The target was an alkylhydroperoxidase family enzyme from Paenibacillus, containing a CxxC motif.

Target sequence: MPIISFSTHGETPFQRLLGHQPSVMQHWNSLGDVLAGDSLLSARLKEEVRRTLAQRNGCMYCRAKGQPDPKPEEAAISMATGLAELFLQTGGNVDSAVFPVLREHFSDAQLSELCAWICFTIASQWFGAALRLEPEKDIPTP

Starting minibinder sequence: QELDLSKLTKEEVKQIFDEAEEEAEKEVEALAEAAGSEEEAFYYRTTFHTRKLNAIVEKAKKKLAQ

The two are predicted to dock like this:
Amino acid sequence: MPIISFSTHGETPFQRLLGHQPSVMQHWNSLGDVLAGDSLLSARLKEEVRRTLAQRNGCMYCRAKGQPDPKPEEAAISMATGLAELFLQTGGNVDSAVFPVLREHFSDAQLSELCAWICFTIASQWFGAALRLEPEKDIPTP
Amino acid sequence: QELDLSKLTKEEVKQIFDEAEEEAEKEVEALAEAAGSEEEAFYYRTTFHTRKLNAIVEKAKKKLAQ
């Protein structure tokens, strides 16, 4: 049982926790859809970032949706997941020296999208973790 | 005080990346082999990417200071 009750708004347990204020839930979900899709960064890269973060944050609902690949062949995915872990380790105060290294793989526009995705993902997973959101029964793995 | 990698040749940058990857891999596998559970071993292996990134930064700093 989560720490707070489920609202009647939302199609997923996560959305129903957030849906006590339906407008907040709707805009959160819309932003998540935009950030998660194929854009300047591929959806695959962003999913690996999400999975990496889910191993650390204590959200069992989030973790249940899949494990990261510890050794992806793509150097860009390696760099993105490394940055995501640094966000967690530093509380967002990432050493600026990493960004010239990241620029070997990412444009400024891609770095903006990557950092936005990392922050959004952390916020979502901390929400689930703090409220003790548990895995859905029979959640299919992708 | 950002690093200026443009002051290094492509070969120097590649060498830094390759050495950082080798160092991170060796460090992670040693920790994973010493781990007390498969879960702990998996955790250490997922630290590979951050270890590699930090190693690149440190090696680049040392190279630019020479």

Every structure and every effect on binding reported here was computed, not measured.

Looked first at methionine in place of the binder's Leu53. Predicted call: reduced binding. From the second helix, leucine had rested against the target's Gly82, Leu86, Val98 and Val101. Methionine gave up Val101 and spread to the target's Met79, Leu83 and Leu102. More neighbours did not help, perhaps because a compact, branched side chain fitted this nonpolar patch better than a flexible one. The starting design remained the current lead.

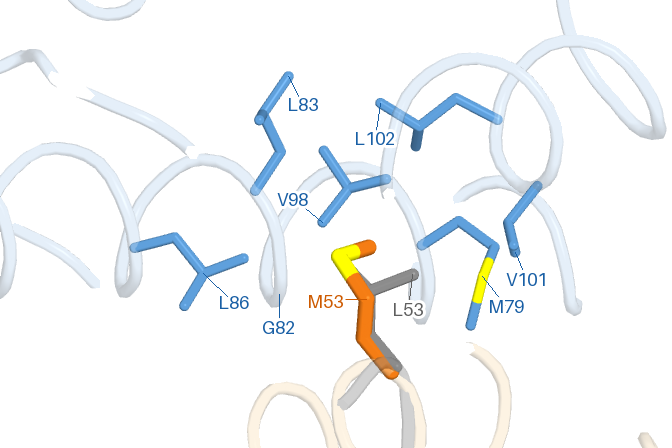
Methionine (orange) in place of Leu53 (gray), with target residues Met79, Gly82, Leu83, Leu86, Val98, Val101 and Leu102 in blue. Each close-up shows one of several predicted models, with close polar atoms joined by dashes; some don't hold up in repeat predictions, and the text doesn't count them.

Introduced into the current lead, tyrosine in place of Phe42 and leucine in place of Asn54 produced a predicted gain in binding. Both lay in the second helix. Phenylalanine had leaned on the target's Gln67 and Pro68, whereas tyrosine only grazed these and Gln55. Asparagine had brushed the target's Leu86, and leucine brushed Val98 as well. Leucine may have suited those nonpolar neighbours, but such light contacts explained little, and neither mutation could be credited alone. Both were carried forward.

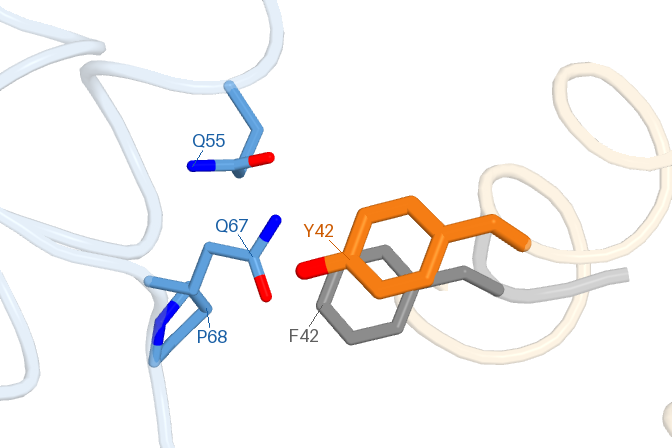
Tyrosine in place of Phe42, with target residues Gln55, Gln67 and Pro68.

The variant with tryptophan in place of Ile56 was predicted to associate far less readily than the current lead. Isoleucine, in the second helix, had contacted the target's Met79 and Val101. Tryptophan exchanged Met79 for Glu104, while the binder's Leu53 lost the target's Val98. The large ring probably crowded a closely fitted region. Ile56 stayed.

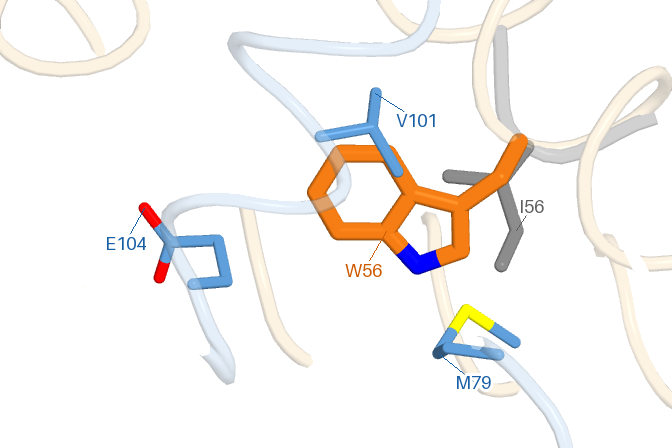
Tryptophan in place of Ile56, with target residues Met79, Val101 and Glu104.

Summary for proline in place of His49: a predicted improvement. Histidine had lain against the target's Pro72, Ser78 and Thr81, with a hydrogen bond to Ser78. Proline touched only Ser78, but the binder's Tyr42 now settled on the target's Gln67 and Pro70 and hydrogen-bonded to the backbone of Pro68. Proline usually strains a helix, yet here its small size or a local bend may have let the second helix approach that target loop. The mutation was kept.

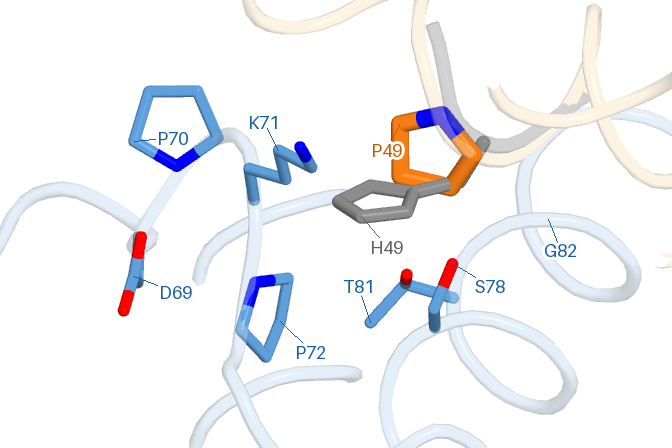
Proline in place of His49, with target residues including Pro70, Pro72, Ser78 and Thr81.

With valine in place of Thr50, the modelled interaction was reinforced. Both side chains reached from the second helix to the target's Glu85 and Leu86. Valine gave up threonine's hydrogen bond to the backbone of the target's Gly82, and elsewhere the binder's Phe17 gained the target's Val101. Beside Leu86, a methyl group seemed more useful than a hydroxyl of similar size. Val50 joined the current lead.

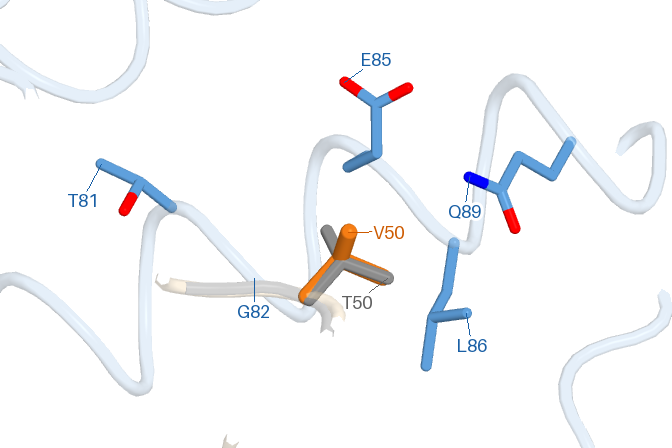
Valine in place of Thr50, with target residues Thr81, Gly82, Glu85, Leu86 and Gln89.

Looked next at aspartate in place of Glu25 together with lysine in place of Pro49. Predicted call: weaker binding. Aspartate, in the first helix, kept the salt bridge to the target's Lys71 but no longer lay against it, and the binder's Glu21 lost its own bridge there. The new lysine hydrogen-bonded to the target's Thr52 and Asp69 backbone, while the binder's Tyr42 came off the target's Gln67 and Pro70. The long side chain may have disturbed the fit along that loop, though the mutations were not separated. Neither was kept.

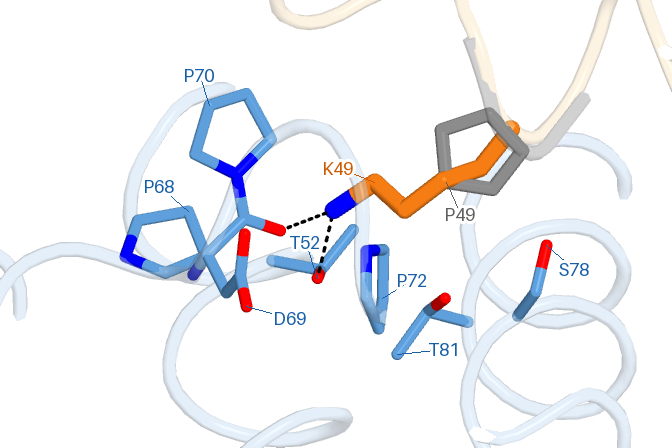
Lysine in place of Pro49, with target residues including Thr52, Asp69, Pro70, Pro72 and Thr81.

Introduced into the current lead, aspartate in place of Ile56 produced a large loss in predicted binding. Isoleucine had covered the target's Met79 and Val101, but this variant could not be placed reliably, so its contacts were unknown. A likely cause was the cost of burying a charge against two nonpolar side chains. Isoleucine was retained.

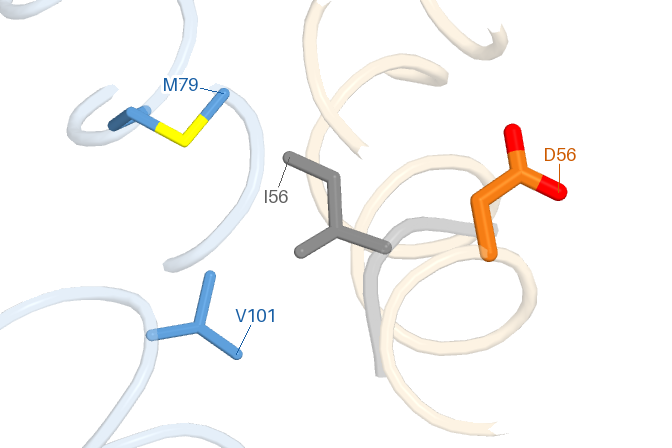
Aspartate in place of Ile56, with target residues Met79 and Val101.

The variant with aspartate in place of Phe48 was expected to associate about as readily as the current lead. Either residue at this second-helix position lay against the target's Lys71, and aspartate formed no salt bridge with it. The binder's Phe17 and Arg45 lost the target's Val101 and Pro70, respectively. The aromatic ring appeared dispensable, but the mutation was not adopted.

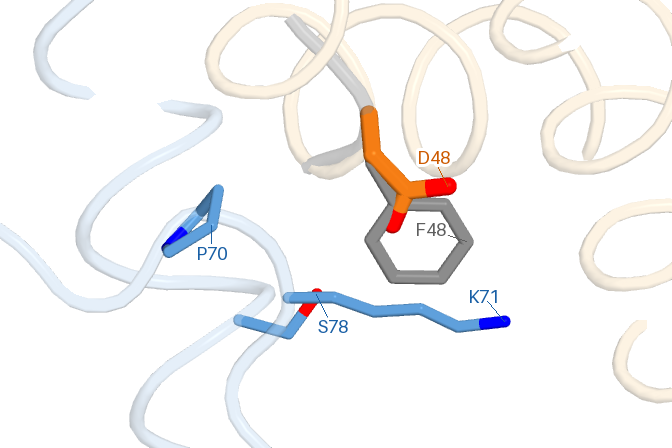
Aspartate in place of Phe48, with target residues Pro70, Lys71 and Ser78.

Summary for tyrosine in place of Val57: a major predicted setback. Valine, late in the second helix, had fitted against the target's Ala97 and Val98, and tyrosine held only Ala97. The binder's Leu53 also lost Val98, and its Leu5 and Phe17 both lost the target's Val101. This suggested that the bulky ring pried the neighbouring nonpolar contacts apart. Val57 stayed.

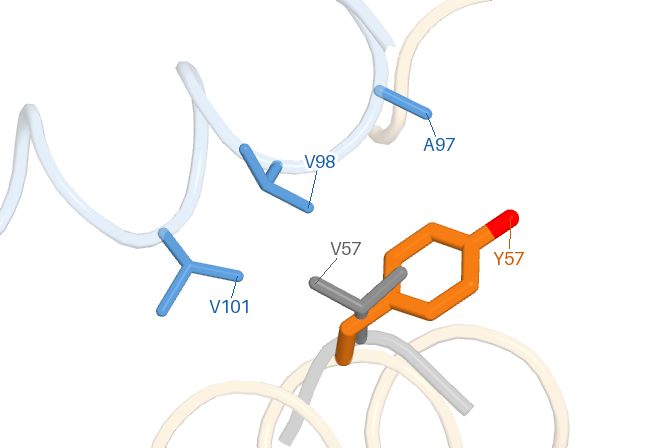
Tyrosine in place of Val57, with target residues Ala97, Val98 and Val101.

With aspartate in place of Glu2, the computed interaction was essentially undisturbed. Glutamate, in the binder's opening loop, had no lasting contact with the target, and aspartate only skimmed the target's Ser96 and Pro100. Shortening an acidic side chain at the rim apparently mattered little. The current lead was unchanged.

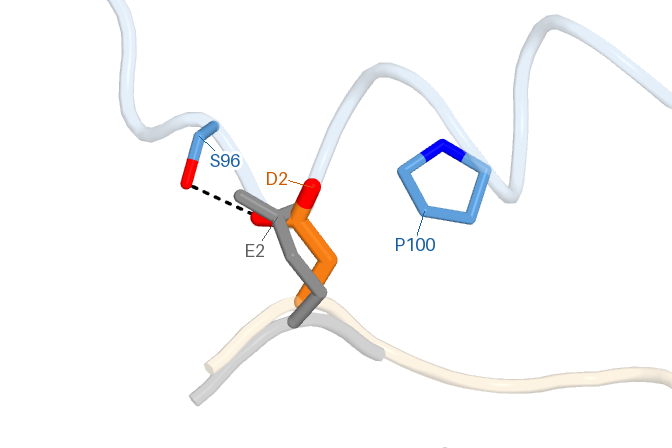
Aspartate in place of Glu2, with target residues Ser96 and Pro100.

Looked at methionine in place of both Phe48 and Leu54. Predicted call: reduced binding. Position 48 traded its contact with the target's Lys71 for a faint one with Pro70, while position 54 stayed on the target's Leu86. The binder's Glu21 lost its salt bridge to Lys71, and its Leu53 lost the target's Leu102. A looser hold around Lys71 may have contributed, but either mutation could have been responsible. Both were dropped.

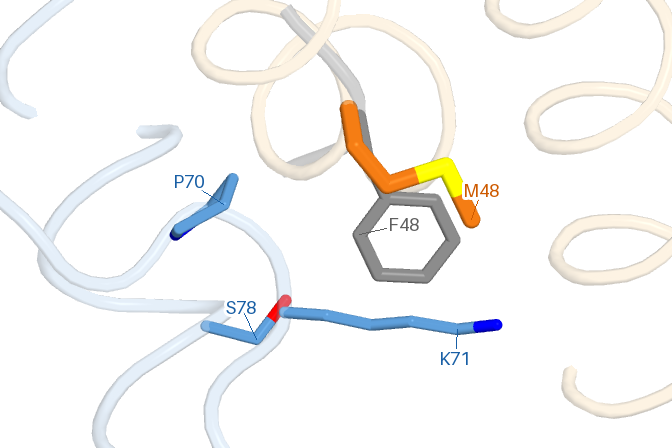
Methionine in place of Phe48, with target residues Pro70, Lys71 and Ser78.

Introduced into the current lead, serine in place of Glu2 produced no net change in predicted binding. Where glutamate had lacked a steady partner, serine just reached the target's Pro100. Taken with the aspartate variant, this suggested that neither length nor negative charge was important at this loop position. Glu2 remained.

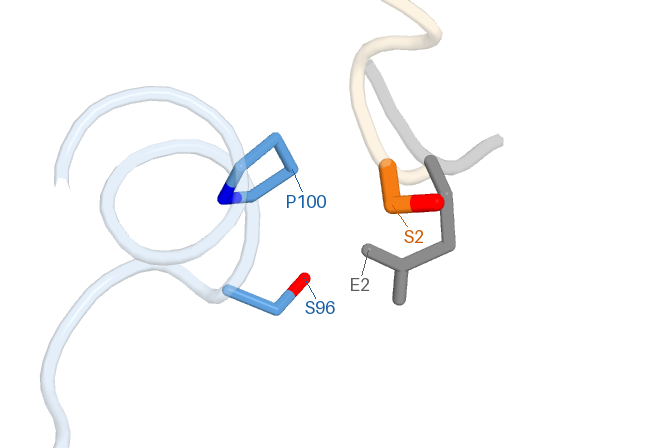
Serine in place of Glu2, with target residues Ser96 and Pro100.

The variant with asparagine in place of Pro49 was predicted to associate about as readily as the current lead. Proline had been resting on the target's Ser78 and Thr81. Asparagine hydrogen-bonded to both and to the Pro70 backbone, while the binder's Thr46 and Leu53 lost the target's Pro70 and Leu102, respectively. Since asparagine matched proline, modest size seemed a likelier requirement than a bend peculiar to proline. Pro49 was retained.

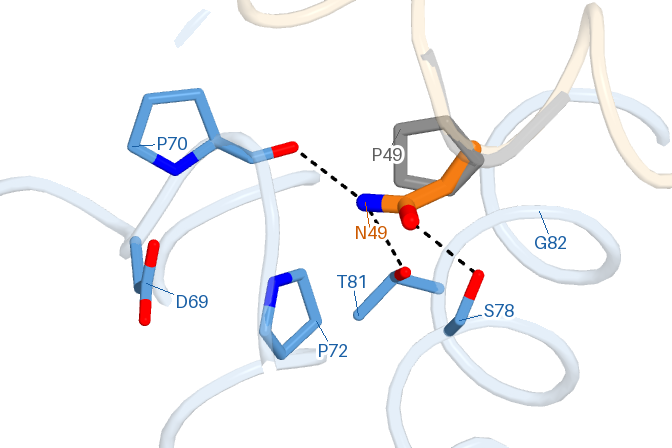
Asparagine in place of Pro49, with target residues including Pro70, Pro72, Ser78 and Thr81.

Summary for serine in place of Thr47: a predicted setback. Both residues, in the second helix, made only glancing contact with the target's Arg56, and the binder's Thr46 gained the target's Pro68. The contacts did not explain the loss. Threonine stayed.

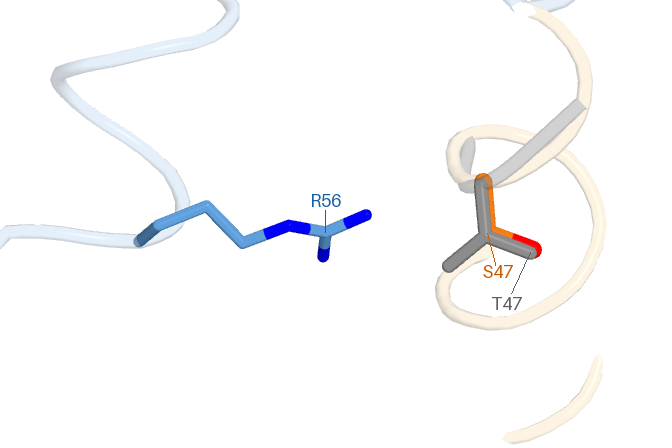
Serine in place of Thr47, with target residue Arg56.

With isoleucine in place of Val50, the modelled interaction held about steady. Isoleucine kept valine's contacts with the target's Glu85 and Leu86 and extended to Gln89. Meanwhile the binder's Leu53 lost the target's Leu86, Val101 and Leu102, so the extra reach may have been offset by poorer seating one helical turn away. Val50 was kept.

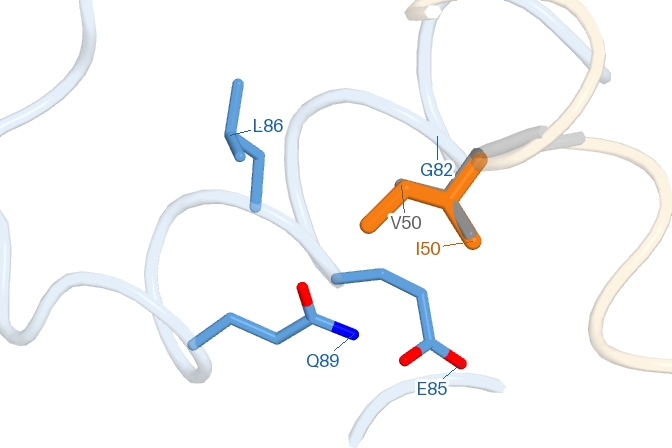
Isoleucine in place of Val50, with target residues Gly82, Glu85, Leu86 and Gln89.

Looked at arginine in place of Leu53. Predicted call: greatly reduced binding. Leucine had nestled among the target's Gly82, Leu86, Val98, Val101 and Leu102. No trustworthy arrangement emerged for the arginine variant. Its long, charged side chain presumably could not be accommodated in that hydrophobic hollow, and the mutation was discarded.

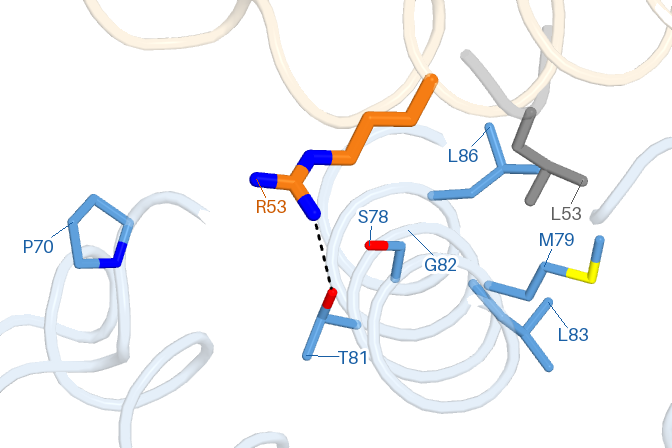
Arginine in place of Leu53, with target residues including Met79, Gly82, Leu83 and Leu86.

Introduced into the current lead, tyrosine in place of Thr47 produced no net change in computed binding. Threonine had hardly reached the target's Arg56, whereas tyrosine lay along it, hydrogen-bonded to it and met Glu85. However, the binder's Leu3 and Phe17 lost the target's Pro100 and Val101, respectively, among other shifts. Local gains and distant losses may have cancelled. Thr47 remained.

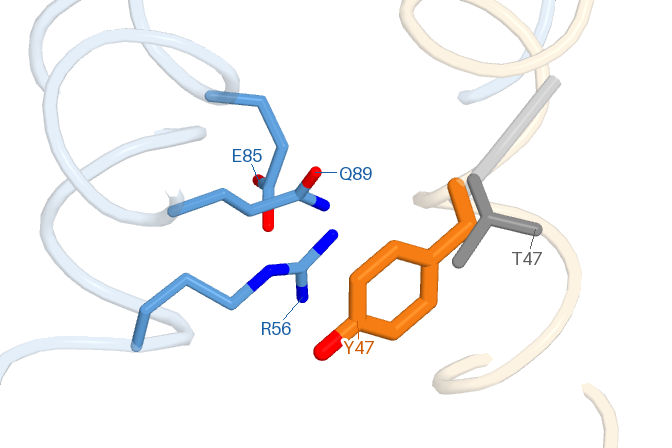
Tyrosine in place of Thr47, with target residues Arg56, Glu85 and Gln89.

The variant with tyrosine in place of Leu5 was predicted to associate less readily than the current lead. From the opening loop, leucine had touched the target's Val101 and Glu104. Tyrosine shifted to Pro100 and Val101, and the binder's Leu53 lost the target's Leu102. The larger ring perhaps sat less well at the edge of the nonpolar patch. Leu5 stayed.

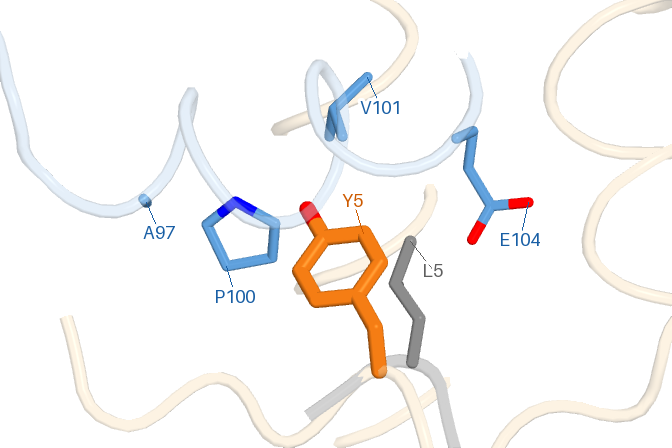
Tyrosine in place of Leu5, with target residues Ala97, Pro100, Val101 and Glu104.

The best design overall carried tyrosine in place of Phe42, proline in place of His49, valine in place of Thr50 and leucine in place of Asn54. It was predicted to bind far better than the start, and its interface was modelled with confidence.

Final sequence: QELDLSKLTKEEVKQIFDEAEEEAEKEVEALAEAAGSEEEAYYYRTTFPVRKLLAIVEKAKKKLAQ

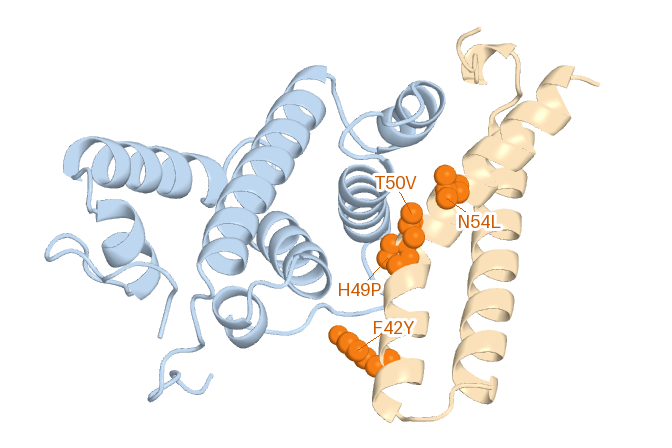
The whole final complex, with the target in pale blue, the binder in pale orange and the side chains that differ from the start as orange spheres.

The predictions favored a binder helix presenting branched aliphatic side chains to the target's nonpolar patch of Met79, Leu86, Ala97, Val98, Val101 and Leu102. The binder's Leu53, Ile56 and Val57 formed the centre, supported by valine or isoleucine at 50 and by Leu3, Leu5 and Phe17 at the edge. Position 49 did best with a compact residue, proline or asparagine, facing the target's Ser78 and Thr81. Tyrosine at 42 and leucine at 54 were favored as a pair. Around this core, the binder's Glu21 and Glu25 formed salt bridges with the target's Lys71, and its Lys61 with the target's Asp95, although their value was never isolated.

Binder position 2 tolerated aspartate or serine, 48 tolerated aspartate, and 47 accepted tyrosine but not serine. The predictions argued most strongly against charge at 53 or 56 and large aromatic rings at 56 or 57, and also against methionine at 53 and tyrosine at 5. They favored keeping the nonpolar core closely fitted over adding contacts or hydrogen bonds around it.